The starting design is a nanobody that is modelled lying along a strand of its target, a Wzt C-terminal domain-containing protein from an unclassified Candidatus Omnitrophota bacterium. Every structure and outcome here is a computational prediction, and none comes from an assay.

Target: MQVNSAILADFVQENHGKLYITGGGIDTLFANAAPVRHPSLGIAFRLTLSPAELGRTHELEILLVNADGGRIATVKAKIQAERPVQSTGWPVSVPLALNFAQIEFPVFGEYQFELMVNNSSINTIPFRVVQAPTVQRPA

Starting nanobody: QVQLQESGGGLVQAGGSLRLSCVASGRLLLTGRVVWFRQAPGKERKFVAAIMDGYRIYAESVKGRFTISRDNAKNTVHLQMNSLKPEDTAVYYCHSQEGPTLPDYWGKGTQVTVSS

Computed backbone of the complex, before any changes:
Amino acid sequence: MQVNSAILADFVQENHGKLYITGGGIDTLFANAAPVRHPSLGIAFRLTLSPAELGRTHELEILLVNADGGRIATVKAKIQAERPVQSTGWPVSVPLALNFAQIEFPVFGEYQFELMVNNSSINTIPFRVVQAPTVQRPA
Amino acid sequence: QVQLQESGGGLVQAGGSLRLSCVASGRLLLTGRVVWFRQAPGKERKFVAAIMDGYRIYAESVKGRFTISRDNAKNTVHLQMNSLKPEDTAVYYCHSQEGPTLPDYWGKGTQVTVSS
Repeated sequence: MQVNSAILADFVQENHGKLYITGGGIDTLFANAAPVRHPSLGIAFRLTLSPAELGRTHELEILLVNADGGRIATVKAKIQAERPVQSTGWPVSVPLALNFAQIEFPVFGEYQFELMVNNSSINTIPFRVVQAPTVQRPA
Repeated sequence: QVQLQESGGGLVQAGGSLRLSCVASGRLLLTGRVVWFRQAPGKERKFVAAIMDGYRIYAESVKGRFTISRDNAKNTVHLQMNSLKPEDTAVYYCHSQEGPTLPDYWGKGTQVTVSS
């Protein structure tokens, strides 16, 4: 099973085989102070399955991991994709959308989301949480 | 005039089975993303299973015990629940939304009670 695309966004949704992505392409989150509580962070994947993987149940796990390898959050699910009625030679793919509300980052630094399928890591999305730059303002 | 209606809940002993149905009326078609949620007393609604075009997703807690299916001819989605456990006790809700800018629809729920 392979990832065709992977993206962080403000919000993601799947419907009728489409991914609806608002504020996509995040690689950096800014905050004034740690610990950081971010109101909404979405992740989207499009997975391509081999013919042998169709009709079978696969275990999914999405991990949020800090720079030291510590696991901050974990979501587990199972996915099953059906064989198409007509084989066209075009690879079967499925979209996945997940949103995290009020996600907490203990410190500034580097983080990543890991997508695990059947206990094997198949994709990572790195990003940073950094202190917002100080803007000069008349006081 | 648009309604989702769940049915098939009830009282069952642990290890038993129930089959829930979600039927749409009016202009609502259950051909897109349809989701089953459940809510135990005093707890938040939790995801159980979803059916999309060509694939299904299940919560880890239902680990091969539940099967979601769709009958487009009857405009119906089913949740087959096997090997039921007391922790499956909840009100089960069917949810449908055709897209992010369109109305979403919820059923009234059907009670599932699993006795130990």

Numbering is sequential along each chain, not by an antibody scheme. In the binder's CDR2, G54, R56 and Y58 pair backbone to backbone with target E82, Q80 and K78. Binder Y55 rests against target I79, A81, V94 and P95 and hydrogen-bonds to the P95 backbone. CDR1 and CDR3 meet the target around Q13, N15 and Y20. Each variant mutates the binder and is compared with the incumbent, the best design so far.

What does G54N+G99R do? It is predicted to bind better and becomes the incumbent. In CDR2, N54 keeps the backbone pairing with target E82 and adds a hydrogen bond to the target S93 backbone. In CDR3, R99 lies against target Y20, where glycine only grazed Q13 and N15. Either added side chain could account for the gain.

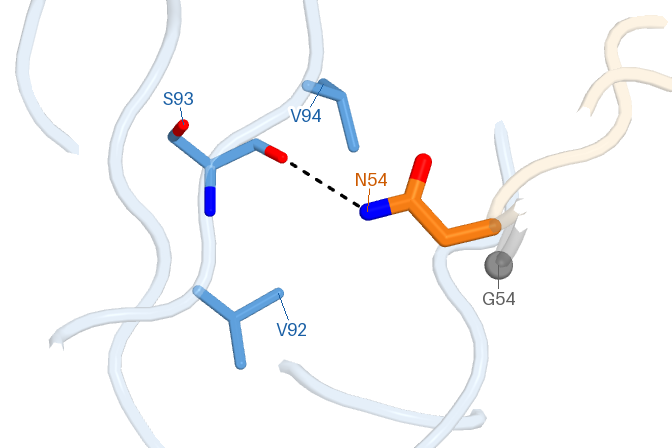
G54N beside target V92, S93 and V94, with the old side chain gray, the new one orange and target residues blue. In every panel, a dashed line is a polar contact in that particular model; the description keeps to bonds found in a majority of the models.

How does T31S+R56K compare? Predicted binding is about the same, so the incumbent stays. CDR1 position 31 only brushes target H16 either way. K56 keeps the backbone pairing with target Q80 but loses arginine's salt bridge to E82, suggesting that this bridge is dispensable.

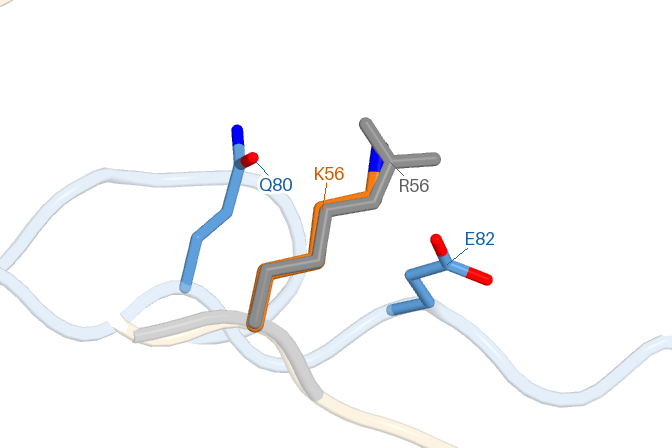
R56K with target Q80 and E82.

What comes of Y55N+Y58Q+P100R? It underperforms badly in silico, with no reliable pose. Asparagine is probably too small and polar for the hydrophobic patch under Y55. However, strand-pairing Y58 also changes, as does P100, which lay against target F11, Q13 and Y20, so the cause is unresolved.

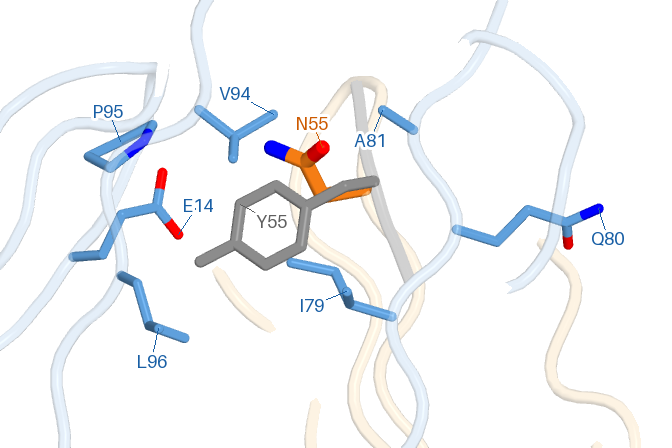
Y55N overlaid on the earlier pose, near target I79, A81, V94 and P95.

And T31S+M52K? This variant is predicted to bind far worse and cannot be placed confidently. T31S was tolerated earlier, so suspicion falls on CDR2 position 52. Methionine packed against target E14, and lysine may suit that spot poorly despite its complementary charge.

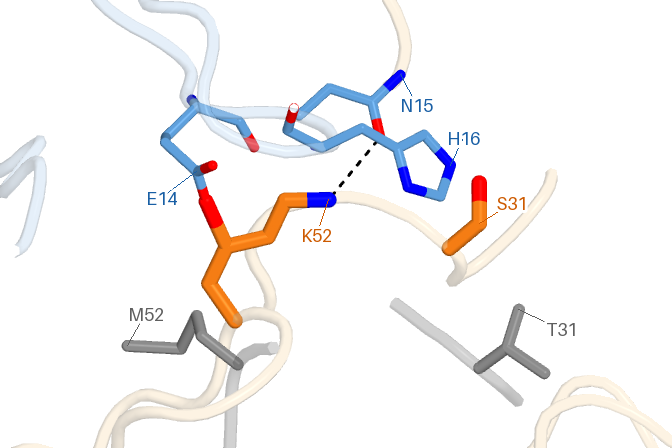
M52K and T31S near target E14, N15 and H16.

How does R33Y+Y55S fare? It is expected to reduce affinity sharply, and no dependable pose emerges. CDR1's R33 touched target N15 and made a backbone hydrogen bond with it. Serine cannot cover the surface that Y55 did, though either mutation could be responsible.

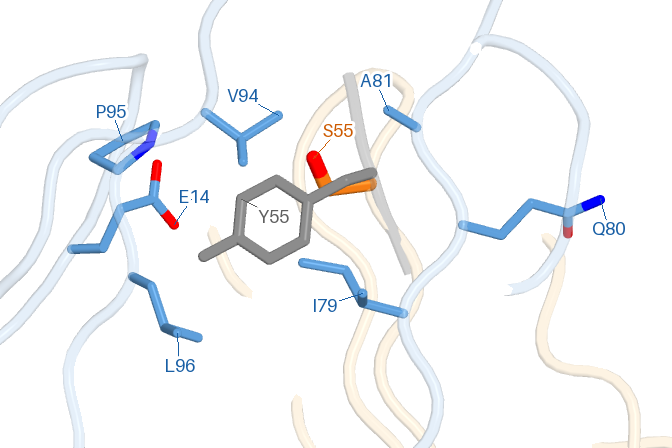
Y55S overlaid on the earlier pose, near target I79, A81, V94 and P95.

What about R33Y+Y58K? It too is predicted to bind far worse, without a trustworthy pose. Both original residues made hydrogen bonds through backbone, to target N15 and K78 respectively. Their side chains may help hold that backbone in position.

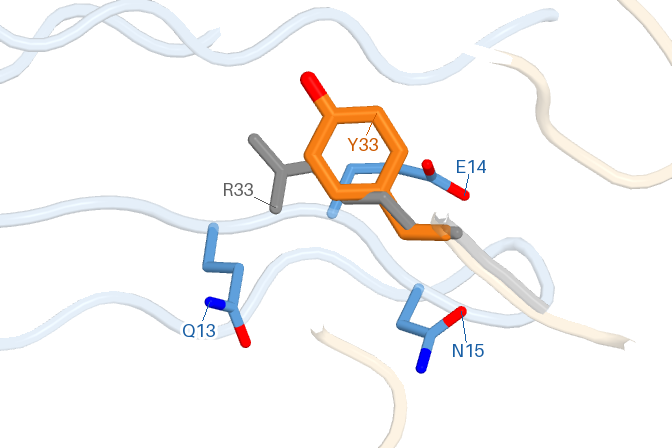
R33Y overlaid on the earlier pose, near target Q13, E14 and N15.

What happens with Q97K alone? It ties in silico and is not kept. This CDR3 position retains its backbone hydrogen bond to target N15 but loses the bond to Q13. Binder R33, M52 and I57 also shed contacts, with no evident cost.

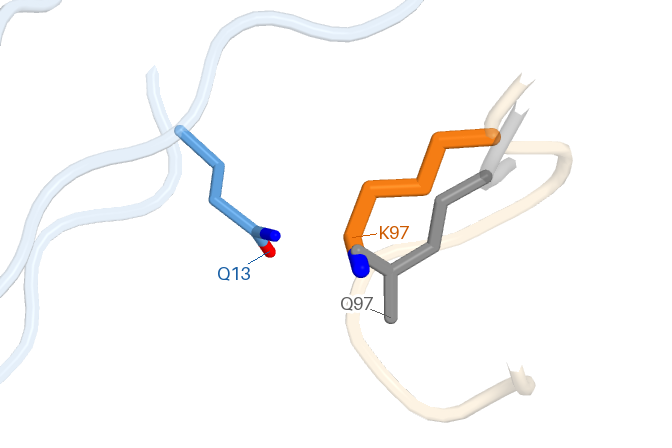
Q97K with target Q13.

Where does D53V lead? It outperforms the incumbent in silico and replaces it. In CDR2, aspartate both hydrogen-bonded to and packed against target H16, while valine only packs. A nonpolar side chain may suit the histidine ring better because it avoids the cost of stripping water from a charge.

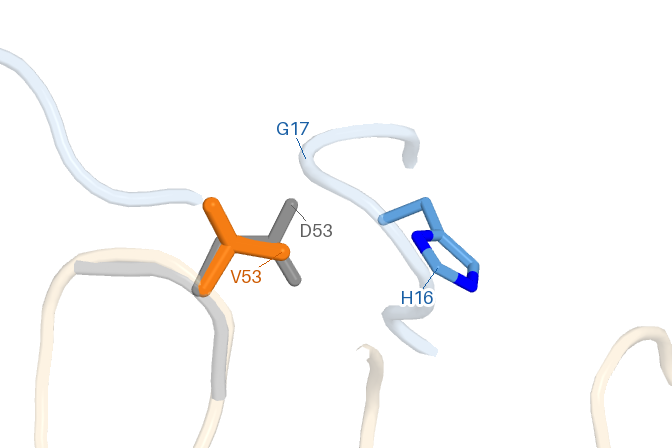
D53V with target H16 and G17.

What does M52G do? It is expected to reduce affinity. Glycine gives up the packing on target E14. Binder Y55 shifts toward target E14 and L96, losing I79, A81 and its bond to the P95 backbone. Methionine therefore seems to help keep its neighbour seated.

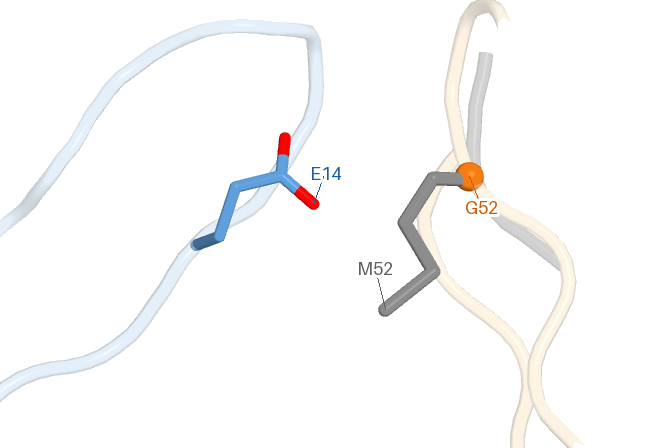
M52G with target E14.

How does V53K+N54Y+Y58R compare? It underperforms by a wide margin in silico. K53 still touches target H16, and both mutated strand-pairing positions keep their backbone bonds. Y54 gains target G17 but loses the bond to S93, R58 bonds to target T57, and binder Y55 leaves target A81. Preserving the strand pairing is apparently not enough.

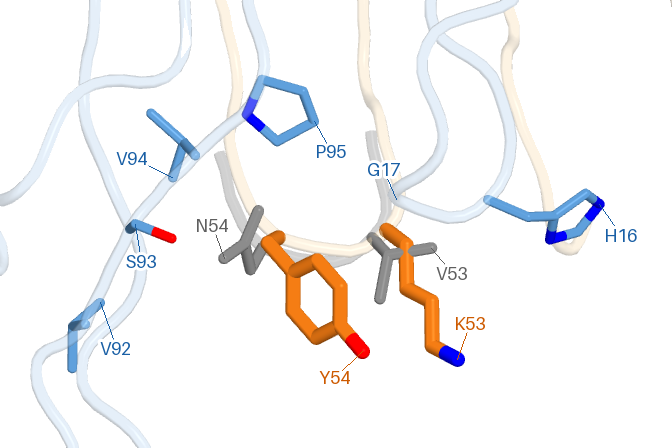
N54Y and V53K near target H16, G17, S93 and V94.

And R33N+Y58V? Predicted binding is much worse. N33 trades the backbone bond to target N15 for hydrogen bonds to E14, while V58 still pairs with target K78. Binder M52 and I57 lose their packing, which may outweigh the new contacts.

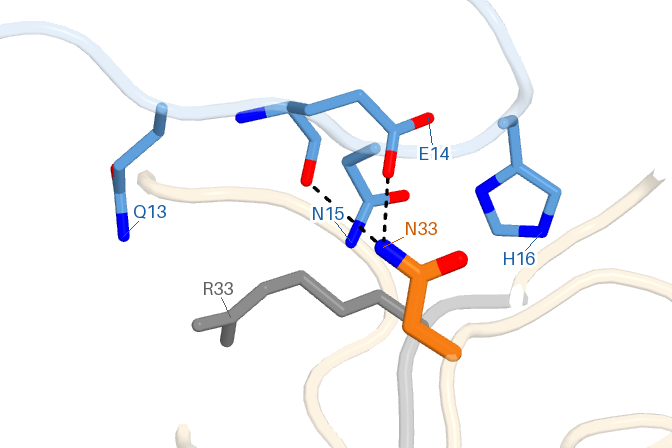
R33N with target Q13, E14, N15 and H16.

What comes of Y55W+P100A? It is predicted to bind far worse, with no credible pose. Tryptophan is aromatic but bulkier than tyrosine and lacks its hydroxyl, so it may not fit the patch around target P95. Alanine also removes the proline ring that met target F11, Q13 and Y20.

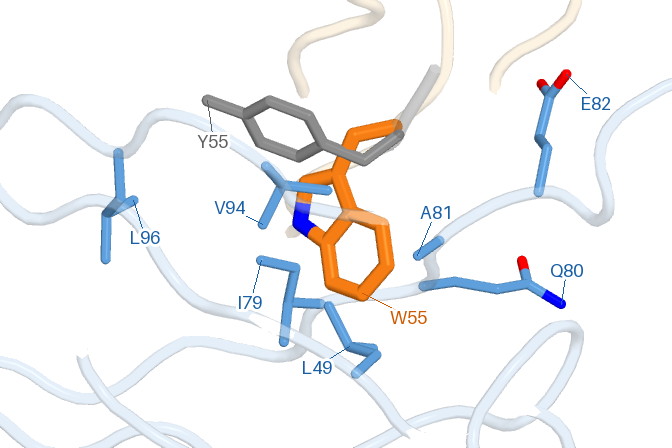
Y55W overlaid on the earlier pose, near target I79, A81, V94 and L96.

How does I57L+Q97K+P103E fare? It is expected to enhance affinity and becomes the incumbent. CDR2 position 57 moves from target A77 to I79, joining Y55 on the hydrophobic patch. K97 swaps its hydrogen bonds for packing on target Q13, and CDR3 position 103 has no lasting contact before or after. Binder T31 and G32 gain bonds to target H16, while R33 and E98 lose theirs to N15. Since Q97K alone was neutral earlier, leucine is a plausible but unproven source of the gain.

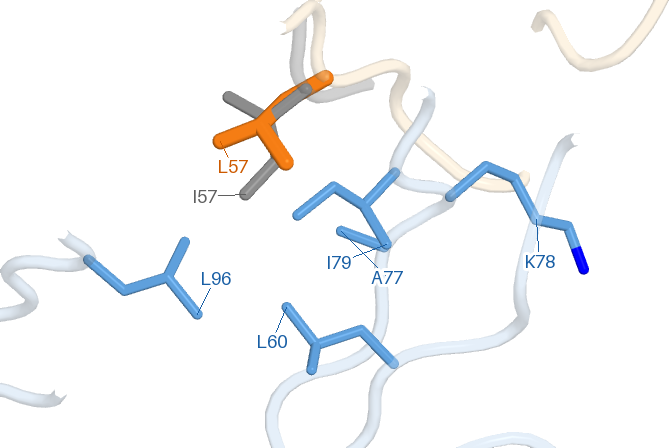
I57L with target A77, K78, I79 and L96.

What about G32T+L57Y? It underperforms heavily in silico, and its pose is uncertain. Threonine may restrict the CDR1 backbone where glycine bonded to target H16, or tyrosine may crowd leucine's place on target I79.

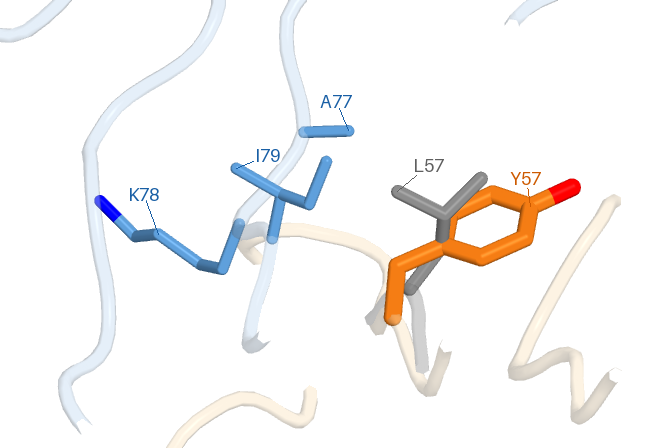
L57Y overlaid on the earlier pose, near target A77, K78 and I79.

What happens with R33H+L57N? It is expected to reduce affinity greatly and yields no reliable pose. R33 was only grazing target E14, whereas L57 packed on target I79. A polar amide against that hydrophobic residue is a likely problem, although histidine may contribute.

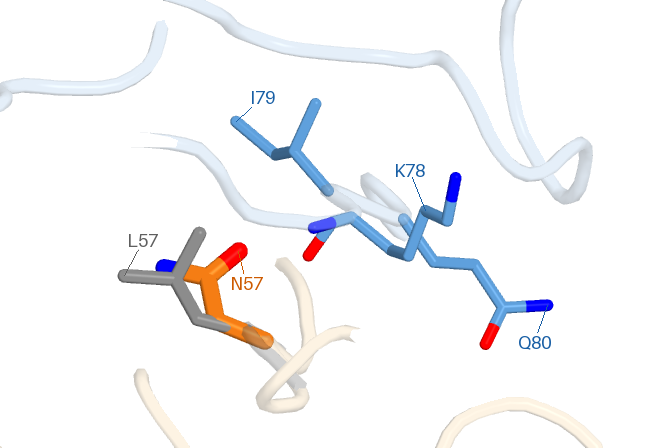
L57N overlaid on the earlier pose, near target K78, I79 and Q80.

Where does N54H+Y55D lead? It is predicted to bind much worse and has no confident placement. Histidine may not reproduce asparagine's bond to the target S93 backbone. Aspartate puts a charge where Y55 covered target I79, A81, V94, P95 and L96, which is probably costly.

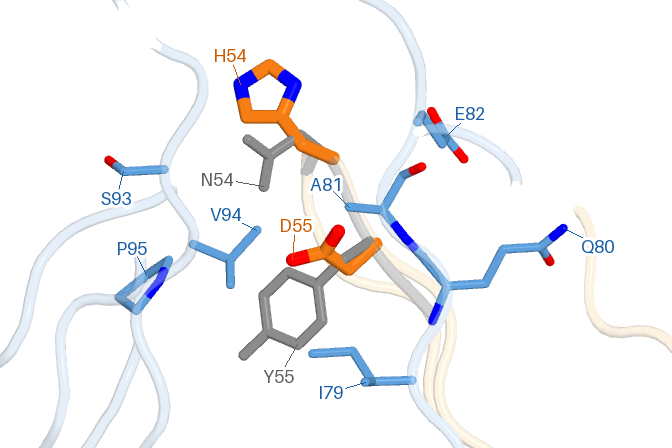
Y55D and N54H overlaid on the earlier pose, near target I79, A81, S93 and P95.

How does L29D+P100D compare? It outperforms the incumbent in silico and is kept. Neither position had a stable contact, and afterwards CDR1's D29 merely brushes target H16. Elsewhere, binder R33, K97 and R99 gain hydrogen bonds to target N15, Q13 and H16 respectively. The loops may settle differently, but the aspartates' own contacts do not explain the gain.

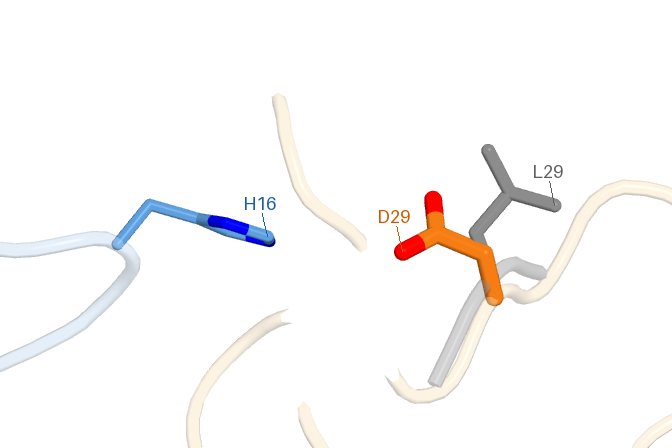
L29D with target H16.

This last variant is the best overall. It carries L29D+D53V+G54N+I57L+Q97K+G99R+P100D+P103E, has a confidently modelled interface and is predicted to bind far better than the start.

Final nanobody: QVQLQESGGGLVQAGGSLRLSCVASGRLDLTGRVVWFRQAPGKERKFVAAIMVNYRLYAESVKGRFTISRDNAKNTVHLQMNSLKPEDTAVYYCHSKERDTLEDYWGKGTQVTVSS

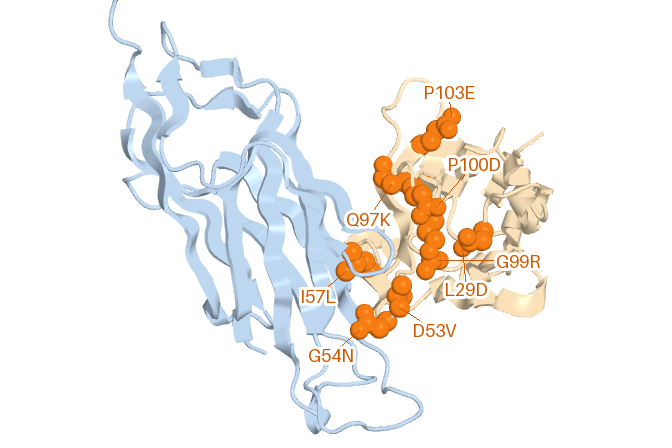
The final complex, with the target pale blue, the binder pale orange and side chains that differ from the start as orange spheres.

The predictions favor a binder whose CDR2 pairs with the backbone of target K78, Q80 and E82, with Y55 and L57 covering the hydrophobic patch around target I79. They also favor nonpolar valine at binder position 53 against target H16, methionine at 52, and an asparagine at 54 that can reach the target S93 backbone. In the final model, binder R33, K97 and R99 supply hydrogen bonds to target N15, Q13 and H16, binder L102 packs on target N15 and Y20, and framework E60 forms a salt bridge with target K78.

The predictions argue against glycine or lysine at binder position 52, polar or bulkier residues at 57, and replacing R33, Y55 or Y58. Apart from M52G, these warnings come from combined mutations, so they do not establish the cost of any single change.